# Mutating a minibinder against a GIN domain protein

The target was a putative auto-transporter adhesin head GIN domain-containing protein from Bacteroidota. Its site lay across strands and neighboring loops, where aromatic and aliphatic side chains sat among charged and polar ones.

Target sequence: MKKVFAILIIMAFFSCKKENMFDCFKGTGDIISKKIELAEFQTLYIEDKFDVNIFHDSIDFIEISAGENLIPSIIVENKNGTLSIRNDNKCNWTRSYRKLISLDVHTQNLNKIEIYGPSDIFFHDTLSVDTFYIDIRTGASSVYAKLDCNASYFRVHSGTGTFKLEGHTQFNYVYSIGYGFVYSHNFIATNCQVINNSTGDCFVYASDKLQVEYNSVGNIYYYGNPETIEILEQSTGKILAME

Starting 69-residue minibinder: DDDDDDRLKYYRVVFQLRYQFRKKKKEERKKKGDGLTPDEFDEKVERELQEFVSQYSLEELQEILAAVQ

Co-folded model of the target and the binder:
């Protein structure tokens, strides 16, 4: 009985190992594109490293451009209004598997983006929604967003995330910690609330009310000649008018 | 038209109440401490704000804001 049990354990052990090692030495293949039609979604949740292009459209779909051998490892799930994208490639530790993966996301009603990893996001169209959220949770991501909304929320939760924002809103909430930079001075807001706990700078626009909290060395630069400026907390960073 | 106006009034009230909530909660942290990271603090305040706001009508929230300013 012990010998048979030991043999079964050894056979299971060998079966688990074989699949992963040979796949890592294949090249990524020729660049191809794959289109996936999607049900409506409002949230984009991205893990790992992608170059993401956002387009407004009358239908929801994604087009993936990558080496043909990378495509099967790119997981796209669309459940309960959340589009989730990740790279399950077990060979990302090799140099050949670090090639760029491009996502063209066509959306009707996107209003929230969550970023876990070093993906870069580029809006090619201005999105018009009532409220928009973008959260850079981890990694060194750059987000180039164009928006028309009533309320907007941009947060850098850690790392070296960067926002470059254009468009219009009534109420803008900007939050940055770690080493984040927020370039929101071309995002025309009536009211702006800025929380800068970062070593990086925040550039914001407010034409009526600016509310500020800064607890680090990063500066806050403001545009729009606001009628009211309220400062909740101060540190060594400076608040500077740029008009 | 009327919906847009009420929605903007709601955003304005919430925006101002968030400032007051953060101010109050930061004063409490200075007295007692809470061991929270900045991110945990922001999430806690936002959650508490949303719970508070959900209990009242727009008119009630406007009255509350006027009373605390």
């Amino acid at each position: 009985m012990k010998k048979v049990f030991a043999i079964l354990i050894i056979m299971a052990f060998f079966s688990c190992k074989k699949e992963n090692m040979f796949d890592c030495f294949k090249g990524t293949g020729d660049i191809i594109s794959k289109k996936i039609e999607l049900a409506e979604f409002q949230t984009l949740y991205i893990e790992d490293k992608f170059d993401v292009n956002i387009f407004h459209d009358s239908i929801d779909f994604i087009e993936i451009s990558a080496g043909e051998n990378l495509i099967p490892s790119i997981i796209v799930e669309n459940k309960n209004g959340t589009l989730s994208i990740r790279n399950d490639n077990k060979c990302n530790w090799t140099r050949s598997y670090r090639k760029l993966i491009s996502l063209d996301v066509h959306t009707q009603n996107l209003n929230k983006i969550e970023i876990y990893g070093p993906s870069d996001i580029f809006f090619h169209d201005t999105l018009s929604v009532d409220t928009f959220y973008i959260d850079i949770r981890t990694g060194a991501s750059s987000v180039y967003a164009k928006l028309d909304c009533n309320a907007s929320y941009f947060r850098v939760h850690s790392g070296t995330g960067t926002f470059k924002l254009e468009g219009h809103t009534q109420f803008n909430y900007v939050y940055s910690i770690g080493y984040g930079f927020v370039y929101s001075h071309n995002f025309i807001a009536t009211n702006c609330q800025v929380i800068n706990n970062s070593t990086g700078d925040c550039f914001v626009y407010a034409s009526d009310k600016l509310q500020v909290e800064y607890n680090s060395v990063g500066n806050i630069y403001y545009y729009g000649n606001p009628e009211t400026i309220e400062i909740l907390e101060q540190s060594t960073g400076k608040i500077l008018a740029m008009e | 038209d009327d919906d847009d106006d009420d929605r903007l009034k709601y955003y304005r009230v919430v925006f101002q109440l968030r400032y007051q909530f953060r101010k109050k909660k930061k004063e409490e942290r200075k007295k007692k401490g809470d061991g929270l990271t900045p991110d945990e603090f922001d999430e806690k305040v936002e959650r508490e704000l949303q719970e508070f706001v959900s209990q009242y009508s727009l008119e009630e929230l406007q009255e509350i804001l006027a009373a605390v300013q």

All structures and binding outcomes were predicted from modeled complexes, not measured. The binder met the site with helices 1 and 2. Each trial mutated the best design so far, called the parent. Mutated residues always belong to the binder.

## Trial 1: Tyr11 to Lys

Changing Tyr11 to Lys in helix 1 made predicted affinity much lower. The tyrosine had hydrogen-bonded to target Asp130 and Thr131 and rested against Asn150, Ala151 and Phe171. The variant could not be placed reliably, but this parent may have depended on the ring or its hydroxyl.

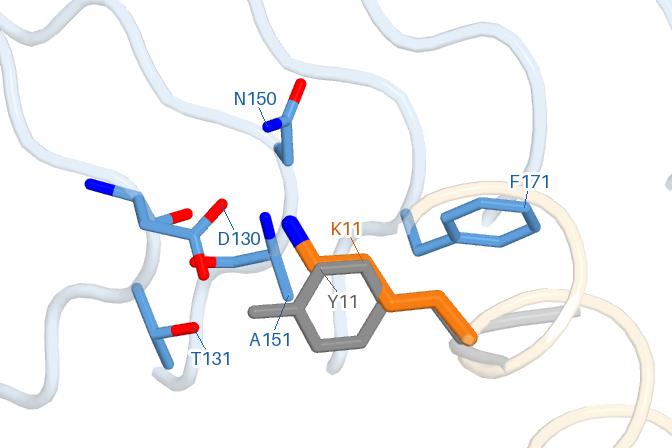
Tyr11 to Lys overlaid on the parent's pose, with the old side chain gray, the new one orange and target residues, including Asp130 and Phe171, blue. Dashes in these pictures mark polar contacts in a single prediction; the text follows the consensus of the predictions, so the two can differ.

## Trial 2: Arg22 to Val, Asp39 to Tyr

This pair gave a far poorer predicted binder, with no dependable pose. Arg22 in helix 1 had formed a salt bridge with target Glu213, and Asp39 in helix 2 had hydrogen-bonded to target His157 and Tyr175. Valine cannot make that bridge and tyrosine is much bulkier than aspartate, so either could have been responsible.

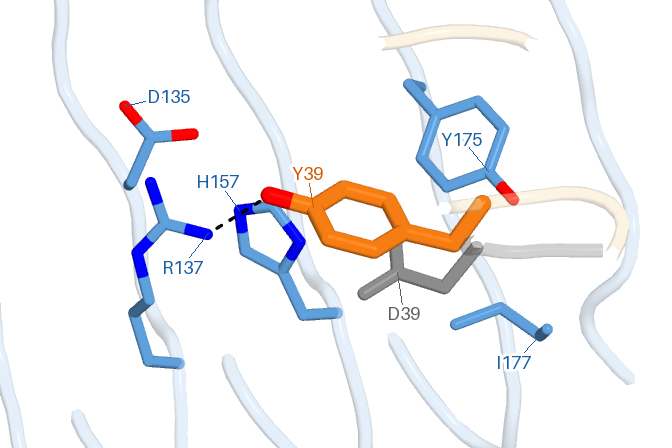
Asp39 to Tyr near target His157, Tyr175 and Ile177.

## Trial 3: Gln16 to His

With Gln16 to His in helix 1, predicted affinity was far lower. Glutamine had hydrogen-bonded to target Lys209. The stiffer ring perhaps suited that lysine poorly, although the modeled complex was too uncertain to tell.

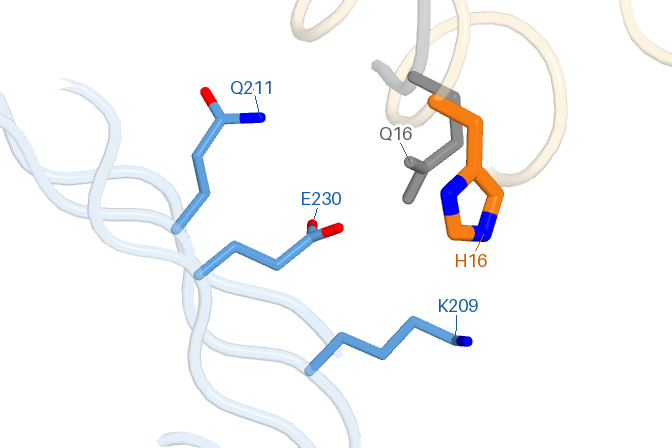
Gln16 to His near target Lys209, Gln211 and Glu230.

## Trial 4: Tyr11 to Lys, Arg22 to His, Asp39 to Leu, Asp42 to Ile

Together these produced a much poorer predicted binder whose placement was unresolved. Besides altering positions 11, 22 and 39, they removed the Asp42 carboxylate in helix 2, which had paired with target Arg155 and hydrogen-bonded to Tyr173. Polar contacts were at stake on both helices, and no single cause could be assigned.

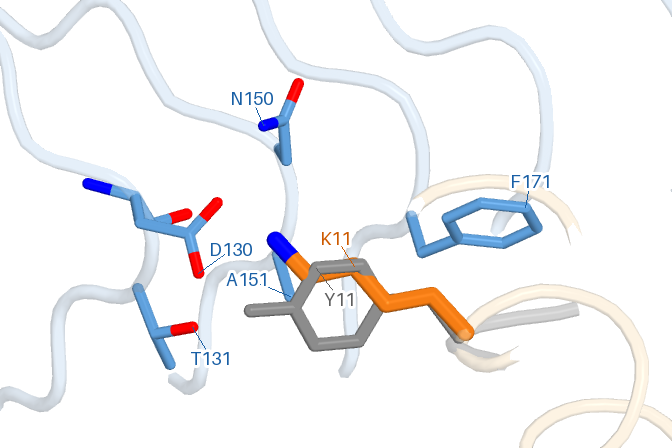
Tyr11 to Lys overlaid on the parent's pose, near target Asp130, Thr131 and Phe171.

## Trial 5: Tyr19 to Phe

Predicted affinity was higher after Tyr19 to Phe in helix 1, and this variant became the parent. Both rings lay against target Gln211, Glu230 and Leu232, so the contacts did not explain the gain. The hydroxyl had shown no hydrogen bond to the target, and removing it may have eased the cost of shedding water.

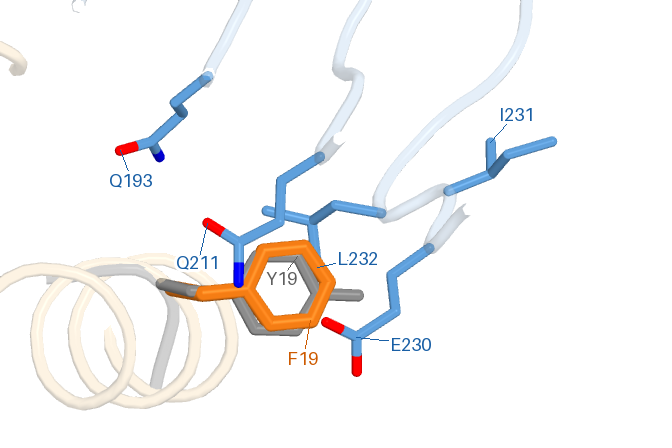
Tyr19 to Phe near target Gln211, Glu230 and Leu232.

## Trial 6: Tyr10 to Leu, Gln16 to Asp

These helix 1 mutations yielded a better predicted binder, and both were carried forward. Gln16 had only grazed target Lys209 and Gln211 in this parent, whereas Asp16 formed a salt bridge with Lys209. Binder Phe15 and Arg18 also gained hydrogen bonds to target Gln193. Position 10 made no lasting target contact either way, so the charge pair was the likelier cause, though it was not tested alone.

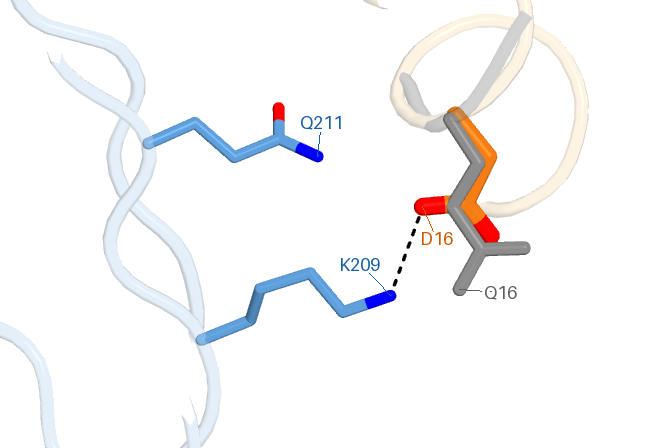
Gln16 to Asp near target Lys209 and Gln211.

## Trial 7: Leu8 to Ile, Phe15 to Trp, Lys23 to His, Glu46 to Ile

The combination had much lower predicted affinity and no trustworthy pose. In helix 1, Phe15 had nestled among target Phe171, Asn191, Cys192 and Gln193, while Leu8 met Asn150 and Gln170, and Lys23 met Leu232. Glu46 in helix 2 had only brushed the target. Tryptophan may have been too large for its place, but the other mutations could also have contributed.

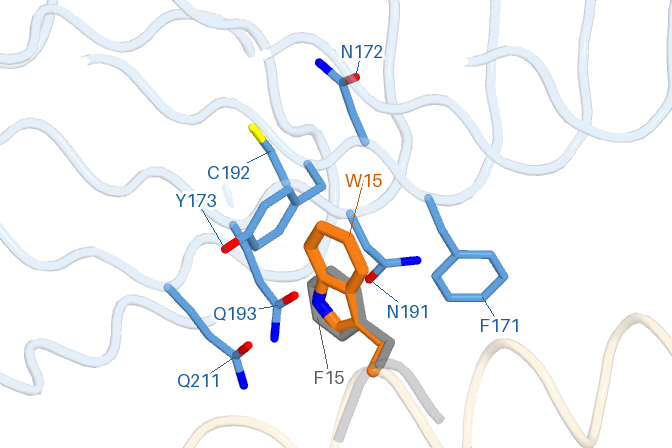
Phe15 to Trp overlaid on the parent's pose, near target Phe171, Asn191 and Gln193.

## Trial 8: Tyr11 to Lys, Arg12 to Lys, Lys44 to Glu, Ser57 to Thr

This set raised predicted affinity and became the new parent. Lys11 replaced tyrosine's hydrogen bonds with a salt bridge to target Asp130 and still lay against Asn150, Ala151 and Phe171. Lys12 stayed on target Phe171 and near the like-charged Lys209, but lost arginine's bonds to Asn191 and Asp208. Positions 44 (helix 2) and 57 (a loop) made no persistent target contact.

Tyr11 to Lys alone had been strongly unfavorable in trial 1. Its effect therefore seemed to depend on the surrounding sequence, and no single mutation could be credited here.

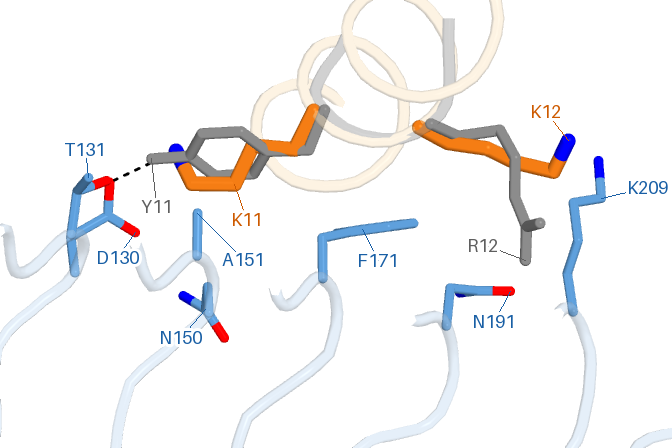
Tyr11 to Lys and Arg12 to Lys near target Asp130, Phe171 and Lys209.

## Trial 9: Gln50 to Glu

Gln50 to Glu in helix 2 left predicted affinity essentially unchanged, and the parent was retained. Neither side chain engaged the target steadily, which probably explained why the added charge mattered little.

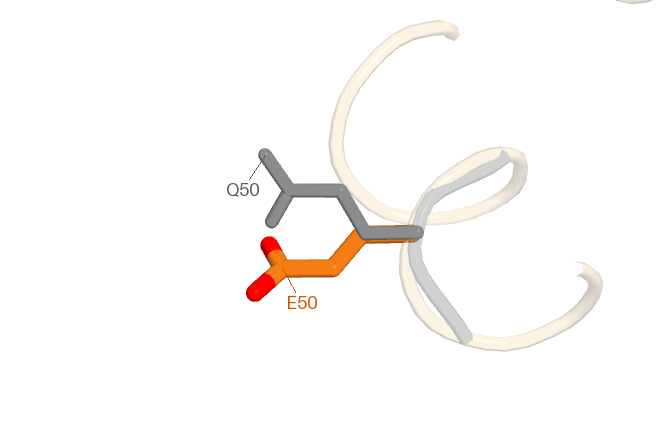
Gln50 to Glu, with no target residue near enough to draw.

## Trial 10: Lys12 to Leu

A far poorer predicted binder resulted from Lys12 to Leu. Leucine kept the contact with target Phe171 and removed the like charge beside Lys209, and binder Asp16 gained a hydrogen bond to target Gln211. However, binder Arg18 lost its hydrogen bond to target Gln193, and Arg22 fitted less closely against Glu213. The branched side chain may have shifted helix 1, though these changes hardly explained so large a drop.

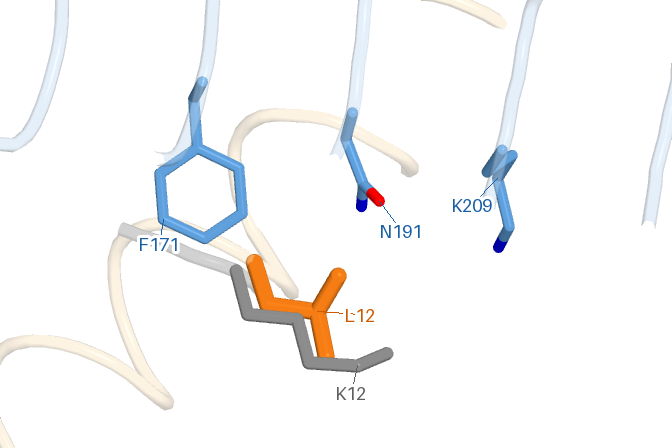
Lys12 to Leu near target Phe171, Asn191 and Lys209.

## Trial 11: Leu8 to Thr, Glu46 to Asp

Predicted affinity was much lower with this pair. Leu8 had covered target Asn150, Gln170 and Phe171, whereas the smaller, polar threonine scarcely reached that patch. Binder Arg18 also lost its hold on target Tyr153. Asp46 gained a salt bridge with target Arg155, which apparently could not offset the losses along helix 1.

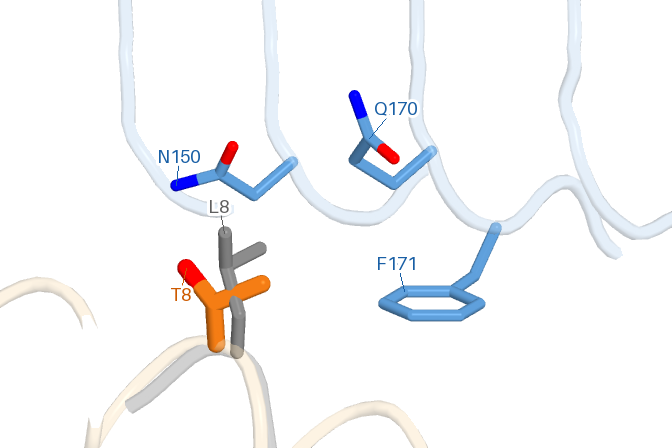
Leu8 to Thr near target Asn150, Gln170 and Phe171.

## Trial 12: Arg18 to His, Pro38 to Phe

The double mutant was a much poorer predicted binder. His18 still touched target Tyr173 but lacked arginine's hydrogen bonds to Tyr153 and Gln193. In helix 2, Phe38 spread over target Tyr175, Ile177, Ile195 and Asn197, yet the backbone hydrogen bonds from positions 38 and 39 to Tyr175 disappeared. The added nonpolar contact seemed a poor exchange for these polar bonds.

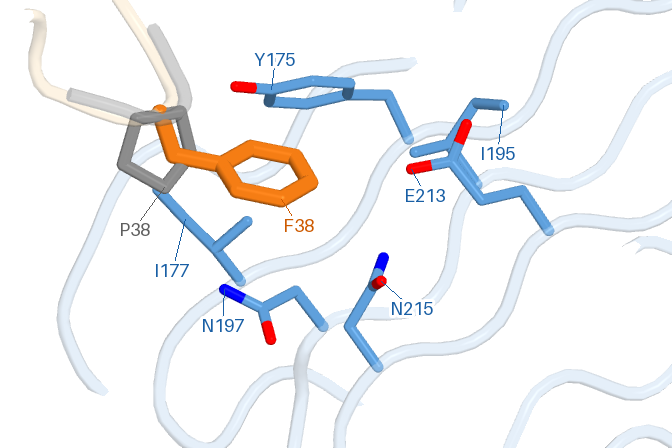
Pro38 to Phe near target Tyr175, Ile177, Ile195 and Asn197.

## Trial 13: Lys11 to Ile, Lys12 to Arg, Asp42 to Ala, Glu43 to Ile

These mutations lowered predicted affinity. Ile11 kept the nonpolar contacts but could not pair with target Asp130, and Ala42 stayed against Tyr175 while losing the bonds to Arg155 and Tyr173. Arg12 remained on target Phe171, and Ile43 gave up only a faint contact with Arg137. The lost salt bridges were a plausible cause, though neither was isolated.

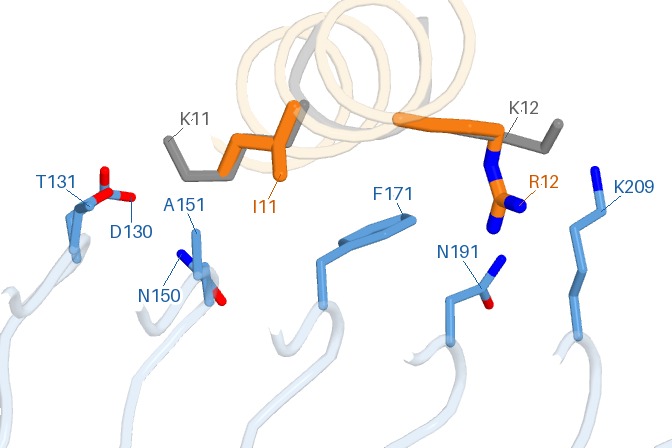
Lys11 to Ile and Lys12 to Arg near target Asp130, Phe171 and Lys209.

## Trial 14: Lys11 to Gln, Lys12 to Phe, Asp16 to Gln, Arg18 to Gln

Predicted affinity fell sharply, and the model found no reliable arrangement. These helix 1 mutations removed the charges that had paired with target Asp130 and Lys209, and shortened the side chain that had reached Tyr153 and Gln193. Their individual effects could not be separated.

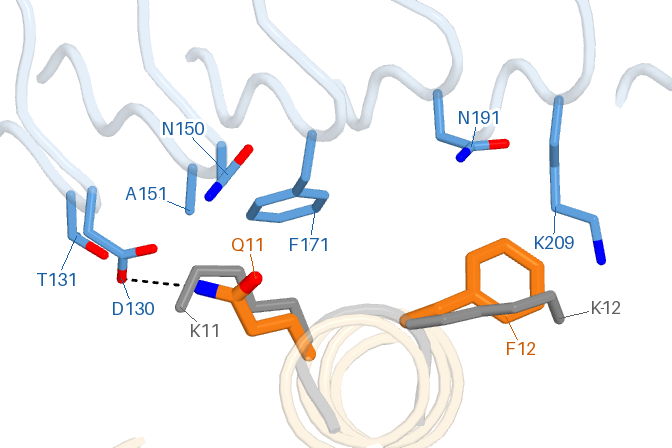
Lys11 to Gln and Lys12 to Phe near target Asp130, Phe171 and Lys209.

## Trial 15: Lys11 to Ser, Arg22 to Lys, Pro38 to Val, Asp39 to Leu

This variant was a far poorer predicted binder, with an uncertain pose. Arg22 had linked target Tyr173 and Glu213, and lysine preserved its charge but not its broad hydrogen-bonding group. Ser11 could not form a salt bridge with target Asp130, while Val38 and Leu39 altered the segment that had held His157 and Tyr175. Any of these might have contributed.

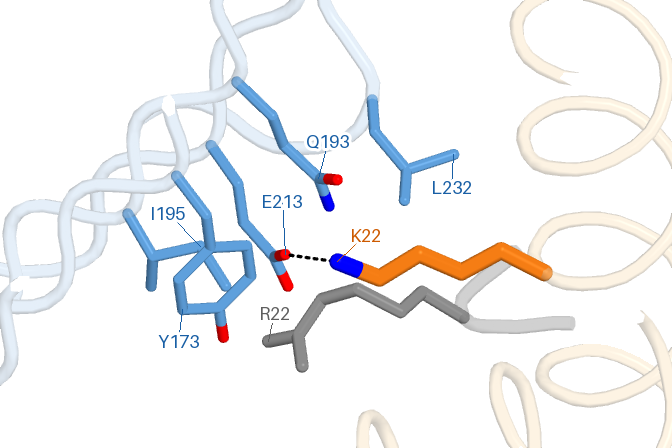
Arg22 to Lys near target Tyr173, Ile195 and Glu213.

## The final design and what the target wants

The best design came from trial 8 and was a far better predicted binder than the start, with a confidently modeled interface. It carried Tyr10 to Leu, Tyr11 to Lys, Arg12 to Lys, Gln16 to Asp, Tyr19 to Phe, Lys44 to Glu and Ser57 to Thr.

Final sequence: DDDDDDRLKLKKVVFDLRFQFRKKKKEERKKKGDGLTPDEFDEEVERELQEFVSQYTLEELQEILAAVQ

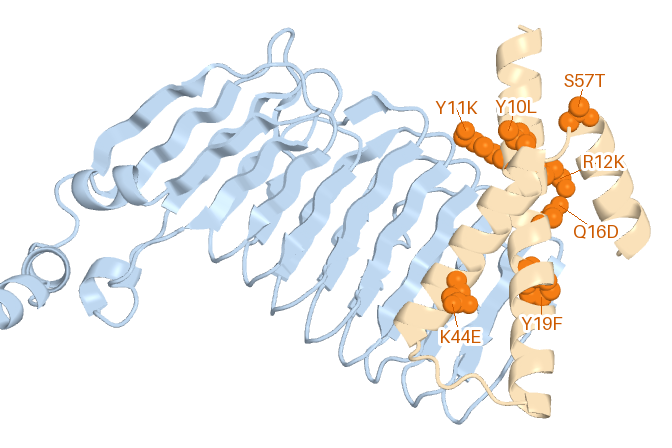
The final complex, with the target pale blue, the binder pale orange and side chains differing from the start as orange spheres.

On helix 1, the predictions favored nonpolar side chains flanked by complementary charges. Binder Leu8 and Phe15 rested on the patch around target Phe171, and Phe19 lay against Leu232. Lys11 paired with target Asp130, though it was favorable only alongside other mutations, and Asp16 paired with Lys209. Position 12 appeared to suit a long, basic side chain. Arg18 reached target Tyr153 and Gln193, while Arg22 and the never-mutated Lys26 bridged to Glu213.

On helix 2, the favored design kept Pro38 and Asp39 against target Tyr175, and Asp42 paired with Arg155. The clearest mutations to avoid, each tested alone, were Lys12 to Leu and Gln16 to His. Grouped mutations also argued, less directly, against shrinking Leu8, enlarging Phe15, replacing Arg18 or Arg22, or trading the polar bonds of helix 2 for nonpolar contact.